Minibinder design against a GNAT family acetyltransferase: questions and answers

The target is a GNAT family acetyltransferase from Bacillaceae; the sequence shown may be one domain of it.

Target sequence: MNYSTASLKGEDLVSCVELFRTIFQSAPWLESWSVPAVEERLRDLMNTPKSFGLALYAEGKMIGFTIGNSRRTSGGWNFYIAEFCIDNRLQGRGAGSFLMRSLEEFLEEKGVSSINLLTSHAGDAADFYIKNGFVEKENRIVMVKQT

Starting binder, the first template: SRNLTMSPEELRAELAKLRARYPNINPDAPIRQLIEGLSNSRRPDSRRLGAVIRHARDTGDEATLARVRALMKEPQ

Co-folded model of the target and the binder:
Amino acid sequence: MNYSTASLKGEDLVSCVELFRTIFQSAPWLESWSVPAVEERLRDLMNTPKSFGLALYAEGKMIGFTIGNSRRTSGGWNFYIAEFCIDNRLQGRGAGSFLMRSLEEFLEEKGVSSINLLTSHAGDAADFYIKNGFVEKENRIVMVKQT
Amino acid sequence: SRNLTMSPEELRAELAKLRARYPNINPDAPIRQLIEGLSNSRRPDSRRLGAVIRHARDTGDEATLARVRALMKEPQ
């Protein structure tokens, strides 16, 4: 399987919306997403200051993508991964690791020194990120207040 | 053969674990999708839960299926 990546552009939005819904409405996530809700989320992510994304292709078809943005810190630049997803039908074929490596190469060239994200504790996604060199930061928590 | 039933307490515990792993899971997810996702899990407990739900569907155990649907809708 030959993979390639390309920088996400505005014209990719429709394909990303379709792929996002396919992935996250299927097992194991089984989420409920309307087209307008996904379109709004992804368009907002693409329009975030310092945003960057990559589409992942196999055989001419988009099979995954990632979107995030760079954030200035006191010690450098940090990249926050807001979305990272791979077509479920391509499990076990190295697609996720290829996309992650491609992202890291781009970010290293841009002088980004660290990457962070939020994921479910002890879930399958956490295992993927640990395999790809991420470390859990136990001294950070997510605080939620319902409105 | 395999144990294809669960007590109500065990079923509640297993579904609570699923919802903790996927906190945005659709509470109205069709039984077919739950079976598919659980059956394909790398976790043995998830695969057993999937087998229990599949058995209930295949044998017409509407009480178990109704209980699964109710448990998926409980507040977290």

Every structure and every outcome below comes from computation, not from a measurement, so whether any of these designs really binds is unknown.

Problem: The first variant puts arginine in place of Asn24, a loop residue of the binder that lies against the target's Glu31. What does the swap do?

Solution: The variant outperforms the template in silico and becomes the new template. Arg24 is modelled in salt bridges with the target's Glu31 and Glu83 and also rests on Trp33, while Arg43 of the binder gains a side-chain hydrogen bond to the backbone of Ala122. The likely reason is charge: a positive side chain suits this acidic patch, even with the target's Arg41 close by.

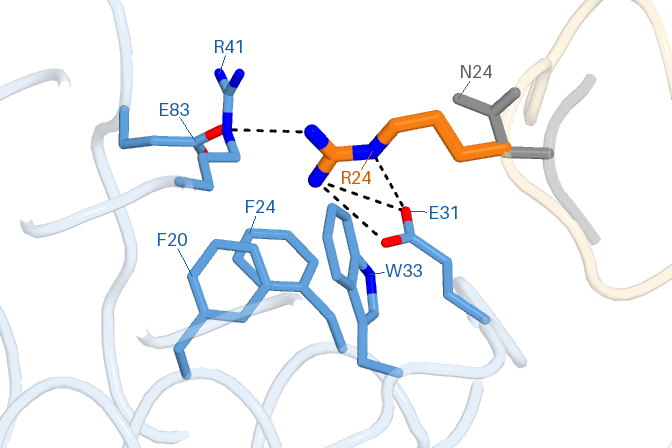
Arginine in place of Asn24, with the old side chain gray, the new one orange and the target's residues, including Glu31, Trp33 and Glu83, blue. Each close-up shows one of several predicted models, with close polar atoms joined by dashes; only those that persist from model to model count as bonds in the text.

Problem: Arg24 now bridges to the target's Glu31 and Glu83, touches Trp33 and sits near the like-charged Arg41. What if phenylalanine takes its place?

Solution: This variant falls far behind in the prediction, and the template stays. The model gives no trustworthy placement for the binder, so no new contacts can be read. Phenylalanine is large and aromatic but uncharged, so it probably cannot replace the attraction to the two glutamates.

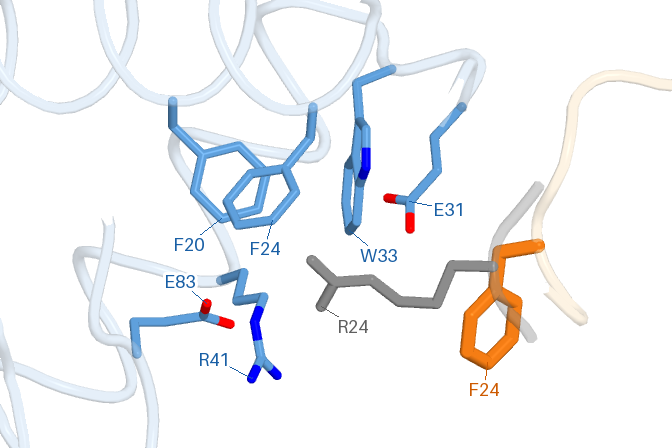
Phenylalanine in place of Arg24, near the target's Glu31, Trp33, Arg41 and Glu83.

Problem: Gly37, in the binder's second helix, only grazes the target's Ala27. How does lysine in place of Gly37 fare?

Solution: It underperforms the template by a wide margin in silico and is dropped. The binder's position on the target becomes uncertain, which leaves no contacts to compare. A long, charged side chain is probably too bulky where glycine has almost nothing to fit in.

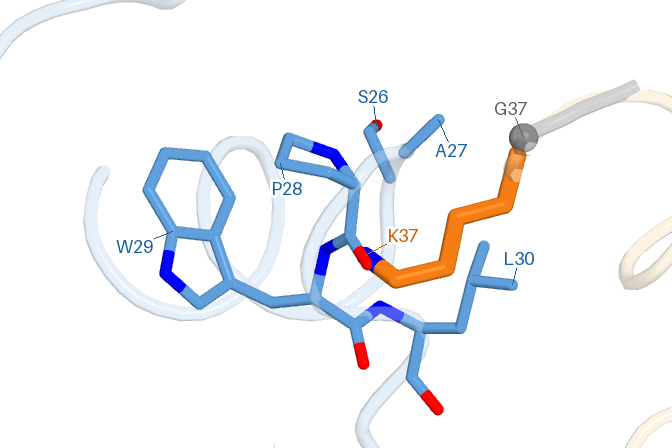
Lysine in place of Gly37, laid onto the earlier design's pose, with the target's Ala27, Pro28 and Leu30 among the residues drawn.

Problem: The side chain of Arg43, in a binder loop, hydrogen-bonds to the backbone of the target's Ala122. What happens with glycine in place of Arg43?

Solution: The prediction puts this variant far behind, and Arg43 is kept. The modelled complex is no longer reliable enough to interpret. Glycine has no side chain to reach the target, which may explain part of the loss.

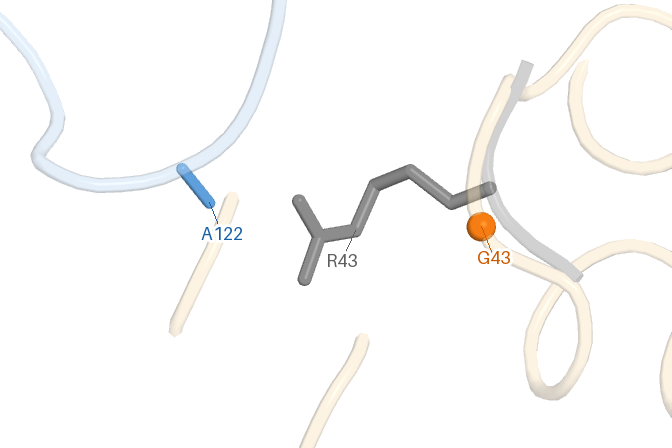
Glycine in place of Arg43, beside the target's Ala122.

Problem: Pro23 is a loop residue of the binder with only a slight contact to the target's Ser120. Can leucine stand in for Pro23?

Solution: Not according to the model: the variant underperforms badly in silico, the template is unchanged, and the predicted placement cannot be relied on. So slight a contact hardly accounts for so large a drop. Proline's rigidity may matter more, by helping the loop hold its shape.

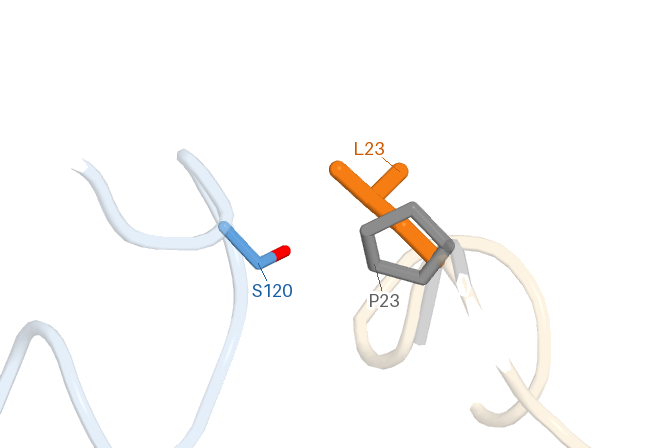
Leucine in place of Pro23, beside the target's Ser120.

Problem: Tyr22, in a binder loop, lies against the target's Pro28 and Trp29. What follows from threonine in place of Tyr22?

Solution: The variant comes out far behind in the prediction, so Tyr22 remains. No dependable arrangement of the two chains emerges. Threonine is much smaller and has no aromatic ring, so it likely covers the proline and tryptophan poorly.

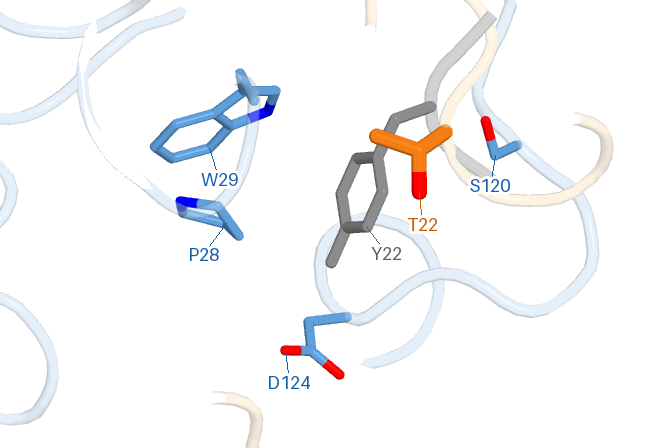
Threonine in place of Tyr22, laid onto the earlier design's pose, with the target's Pro28, Trp29, Ser120 and Asp124.

Problem: Ile25, another loop residue of the binder, rests on the target's Leu30. What does methionine in place of Ile25 change?

Solution: The variant comes out ahead in the prediction and is the template from here on. Met25 still rests on Leu30, although the binder's Arg42 loses its salt bridge with the target's Asp124. Methionine is nonpolar like isoleucine but longer and unbranched, and that may let it settle better against the leucine.

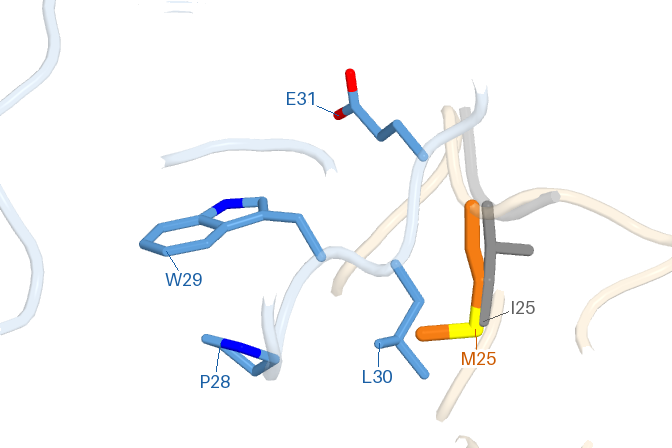
Methionine in place of Ile25, with the target's Pro28, Trp29, Leu30 and Glu31.

Problem: Met25 now covers the target's Leu30. Is a smaller nonpolar residue enough, with alanine in place of Met25?

Solution: It is not enough in the model, where the variant underperforms the template heavily. Met25 stays. The swap leaves no pose worth reading for contacts. Alanine is nonpolar too, but it is probably too short to cover Leu30 well.

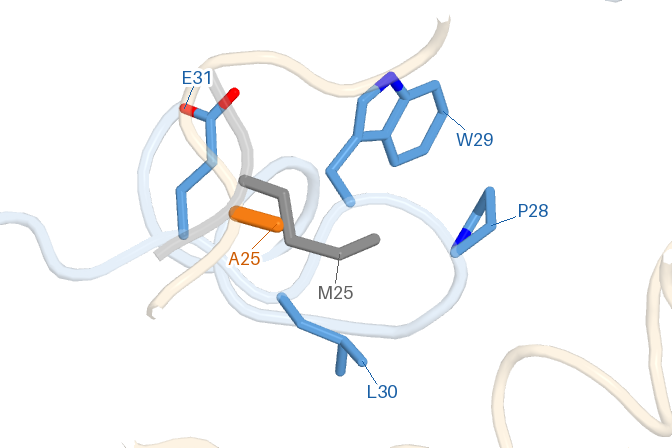
Alanine in place of Met25, with the target's Pro28, Trp29, Leu30 and Glu31.

Problem: Glutamine is close to methionine in length but polar. How does it do in place of Met25, the residue resting on the target's Leu30?

Solution: This variant underperforms in silico, clearly though not drastically, and is not adopted. On paper the contacts look richer: Gln25 keeps touching Leu30 and its side chain hydrogen-bonds to the backbone of Pro28 and Trp29, while the binder's Ala29 also meets Leu30. A polar group beside a nonpolar leucine may cost more than those bonds return.

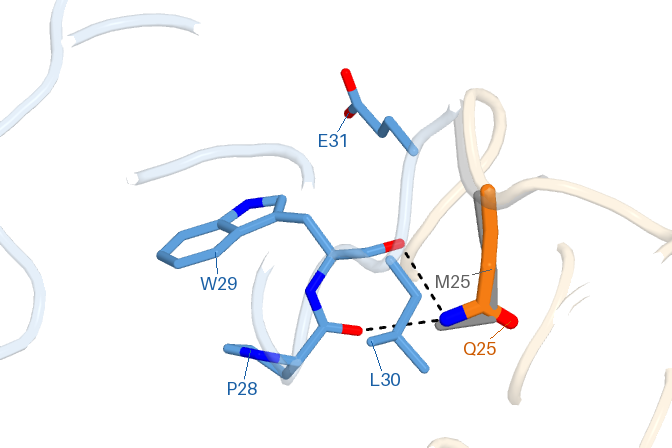
Glutamine in place of Met25, with the target's Pro28, Trp29, Leu30 and Glu31.

Problem: Gln33, in the binder's second helix, lies on the target's Leu30. What if that side chain is removed, with glycine in place of Gln33?

Solution: The variant outperforms the template in silico and replaces it. Gly33 itself makes only marginal contact with Ala27 and Leu30, but two binder neighbors move in: Ala29 against Leu30 and Glu36 against Ala27. Taking away a polar side chain probably makes room for this closer fit.

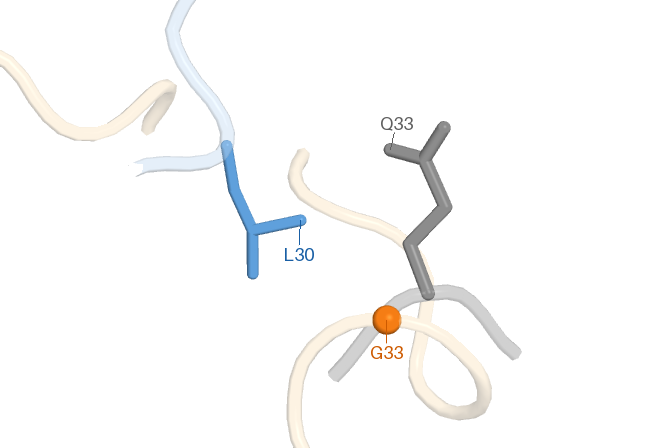
Glycine in place of Gln33, beside the target's Leu30.

Problem: Arg21, in the binder's first helix, hydrogen-bonds through its backbone to the target's Ser120, and its side chain touches Gly123. What does asparagine in place of Arg21 do?

Solution: The prediction finds the two about level, and the template is kept. Asn21 retains the backbone hydrogen bond to Ser120 and rests on that serine instead of Gly123. The surviving bond does not depend on the side chain, which may be why the swap matters so little.

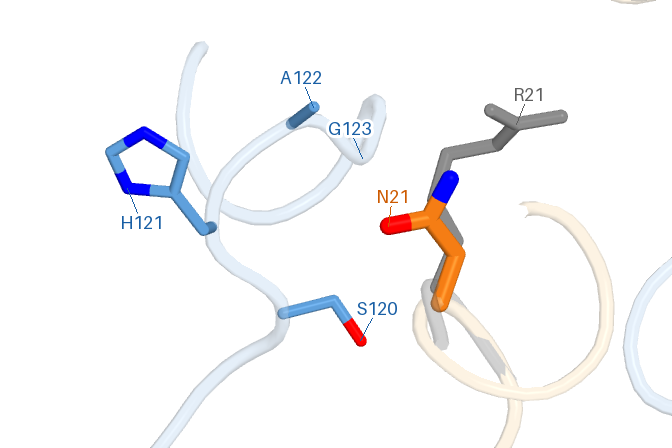
Asparagine in place of Arg21, with the target's Ser120, His121, Ala122 and Gly123.

Problem: Gly33 leaves a small space near the target's Ala27 and Leu30. Would a nonpolar side chain fill it well, with isoleucine in place of Gly33?

Solution: The variant lands far behind in the prediction, and Gly33 stays. The model loses confidence in how the chains meet. Isoleucine matches leucine in character, so bulk is the likelier problem.

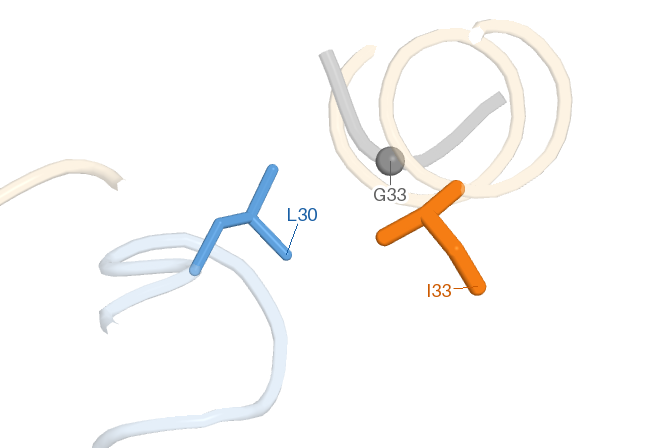
Isoleucine in place of Gly33, beside the target's Leu30.

Problem: Arg43 still hydrogen-bonds through its side chain to the backbone of the target's Ala122. What if leucine, which cannot form that bond, replaces Arg43?

Solution: Little changes: the variant performs on a par with the template in silico, which is not enough to displace it. Leu43 makes only a faint contact with Ala122. The hydrogen bond therefore seems dispensable in the model, at least when a sizeable nonpolar side chain takes over.

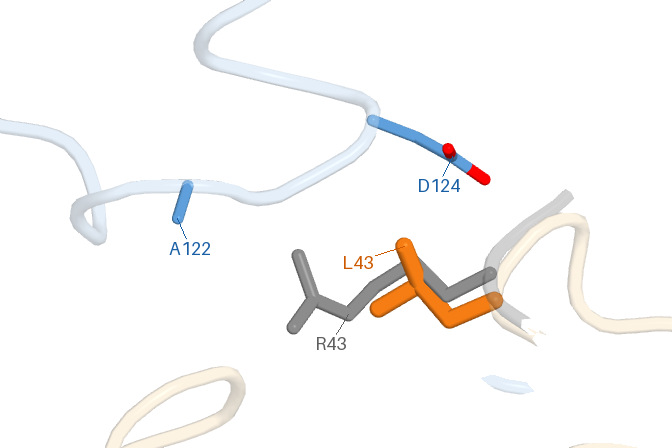
Leucine in place of Arg43, with the target's Ala122 and Asp124.

Problem: Leu34, in the binder's second helix, rests on the target's Leu30. Does its shape matter, with isoleucine in place of Leu34?

Solution: The two designs come out roughly even in the prediction, and Leu34 is retained. Ile34 touches Leu30 only lightly, while the binder's Arg42 gains a salt bridge with the target's Asp127. The two side chains are equal in size and both nonpolar, which probably explains the small effect.

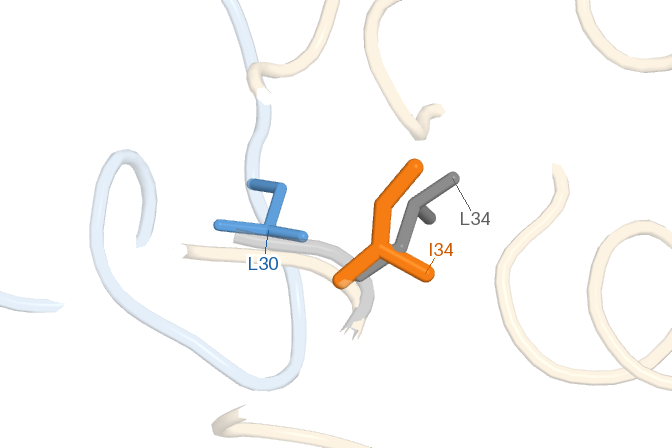
Isoleucine in place of Leu34, beside the target's Leu30.

Problem: Gly33 has only marginal contact with the target's Ala27 and Leu30. Can a long, charged side chain do more, with lysine in place of Gly33?

Solution: The variant comes out behind in the prediction, so glycine holds its place. Lys33 does lie on Leu30, but the binder's Glu36 loses its contact with Ala27. The added side chain probably crowds a close fit.

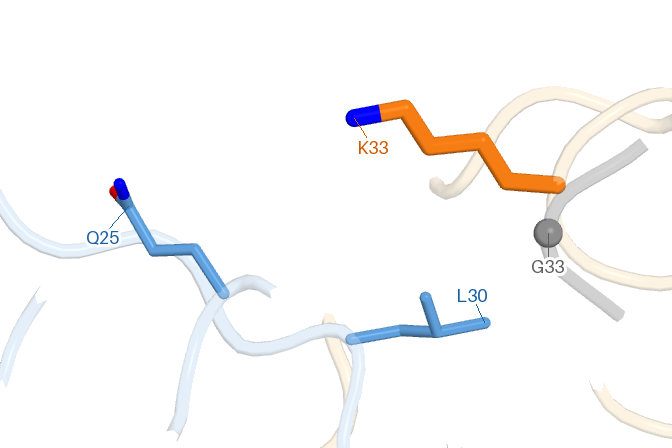
Lysine in place of Gly33, with the target's Gln25 and Leu30.

Problem: Ala29, in a binder loop, sits against the target's Leu30. What is the effect of arginine in place of Ala29?

Solution: It underperforms by a large margin in silico, and Ala29 remains. No reliable interface is left to examine. Arginine is far larger than alanine and charged, a likely poor match for a tight spot beside a leucine.

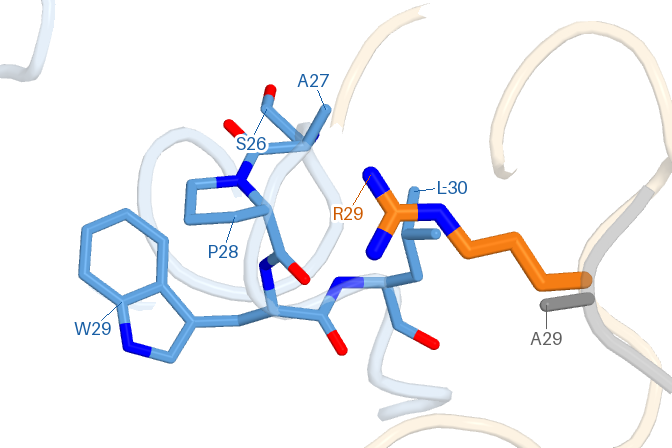
Arginine in place of Ala29, laid onto the earlier design's pose, with the target's Ala27, Pro28, Trp29 and Leu30 among the residues drawn.

Problem: Glutamine is polar like Arg43 but uncharged. Can it replace Arg43, whose side chain hydrogen-bonds to the backbone of the target's Ala122?

Solution: The variant trails far behind in the prediction, and the template stands. The modelled placement is too uncertain to show what Gln43 would touch. Since leucine held level here without the hydrogen bond, the contacts do not explain this result.

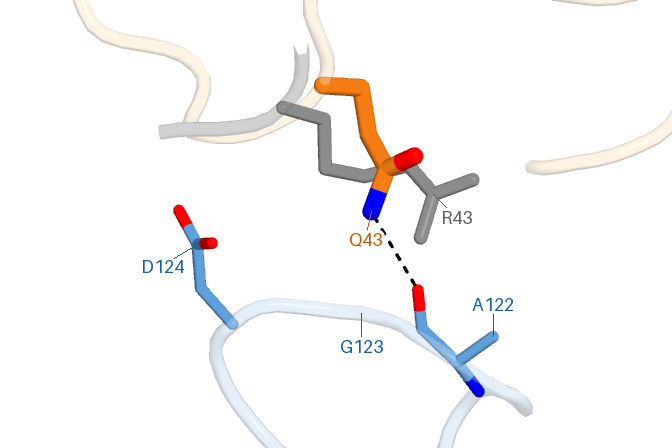
Glutamine in place of Arg43, with the target's Ala122, Gly123 and Asp124.

Problem: Phenylalanine in place of Arg24 returns, now on a template with Met25 and Gly33. Arg24 still bridges to the target's Glu31 and Glu83, touches Trp33 and lies near Arg41. Does the new background alter the answer?

Solution: It does not: the variant again falls far short of the template in silico. This time contacts can be read. Phe24 rests on Glu31 alone, both salt bridges are gone, and the binder's Ala20 loses its backbone hydrogen bond to Ser120. Losing the positive charge beside two acids is the likely cause.

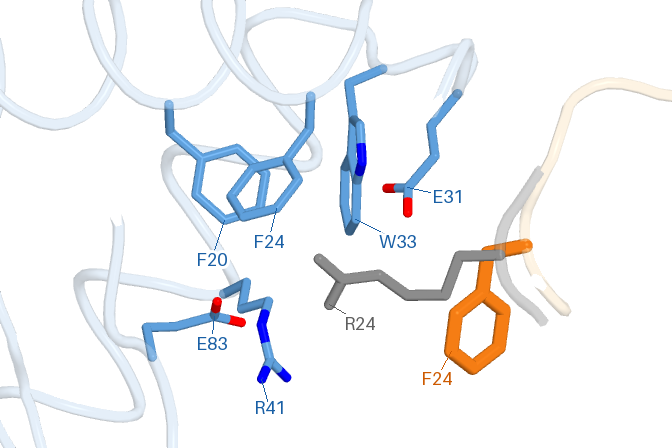
Phenylalanine in place of Arg24 on the later template, with the target's Glu31, Trp33, Arg41 and Glu83.

Problem: What if position 24 gives up its side chain entirely, with glycine in place of Arg24 and its contacts to the target's Glu31, Glu83 and Trp33?

Solution: The variant comes out far behind in the prediction, and Arg24 is kept. The model offers no firm pose for it. Glycine brings neither charge nor reach, so nothing is left to pair with the glutamates.

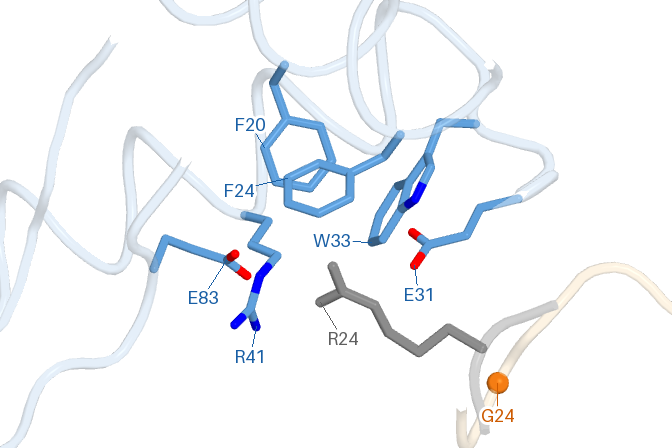
Glycine in place of Arg24, laid onto the earlier design's pose, with the target's Glu31, Trp33, Arg41 and Glu83.

The overall best is therefore the template with Arg24, Met25 and Gly33, which far outperforms the starting design in silico.

Final design: SRNLTMSPEELRAELAKLRARYPRMNPDAPIRGLIEGLSNSRRPDSRRLGAVIRHARDTGDEATLARVRALMKEPQ

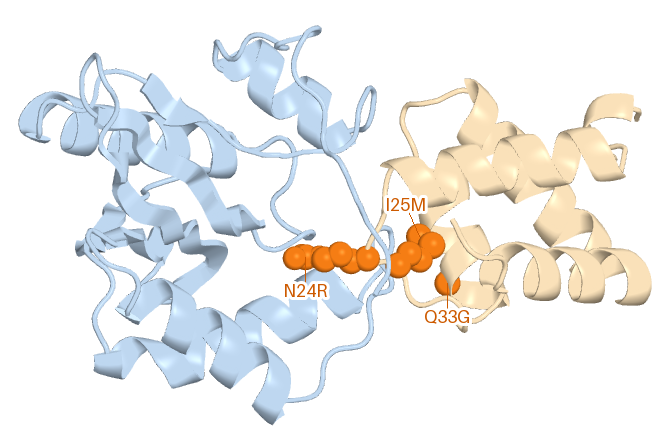
The whole final complex, target pale blue and binder pale orange, with the side chains that differ from the start as orange spheres.

What does this target want from a binder? The predictions favor a positive, long side chain at position 24, facing the target's Glu31 and Glu83; asparagine, phenylalanine and glycine all do worse there. At position 25 they favor a long, flexible, nonpolar side chain over Leu30: isoleucine and glutamine trail methionine, and alanine trails it badly. Position 22 appears to need its aromatic tyrosine against Pro28 and Trp29, though only threonine was tried.

Around Leu30 and Ala27, the binder's second helix and the loop before it should stay slim. Glycine is favored at 33 over glutamine, lysine and isoleucine, and large charged residues are best avoided at 29 and 37. Position 34 accepts leucine or isoleucine. Pro23 is best left alone, whatever the reason.

Near Ser120 and Ala122 the lessons are looser. Position 21 tolerates asparagine, since its backbone makes the hydrogen bond. At 43, arginine and leucine are about equal while glycine and glutamine are predicted to fail, a pattern that remains unexplained.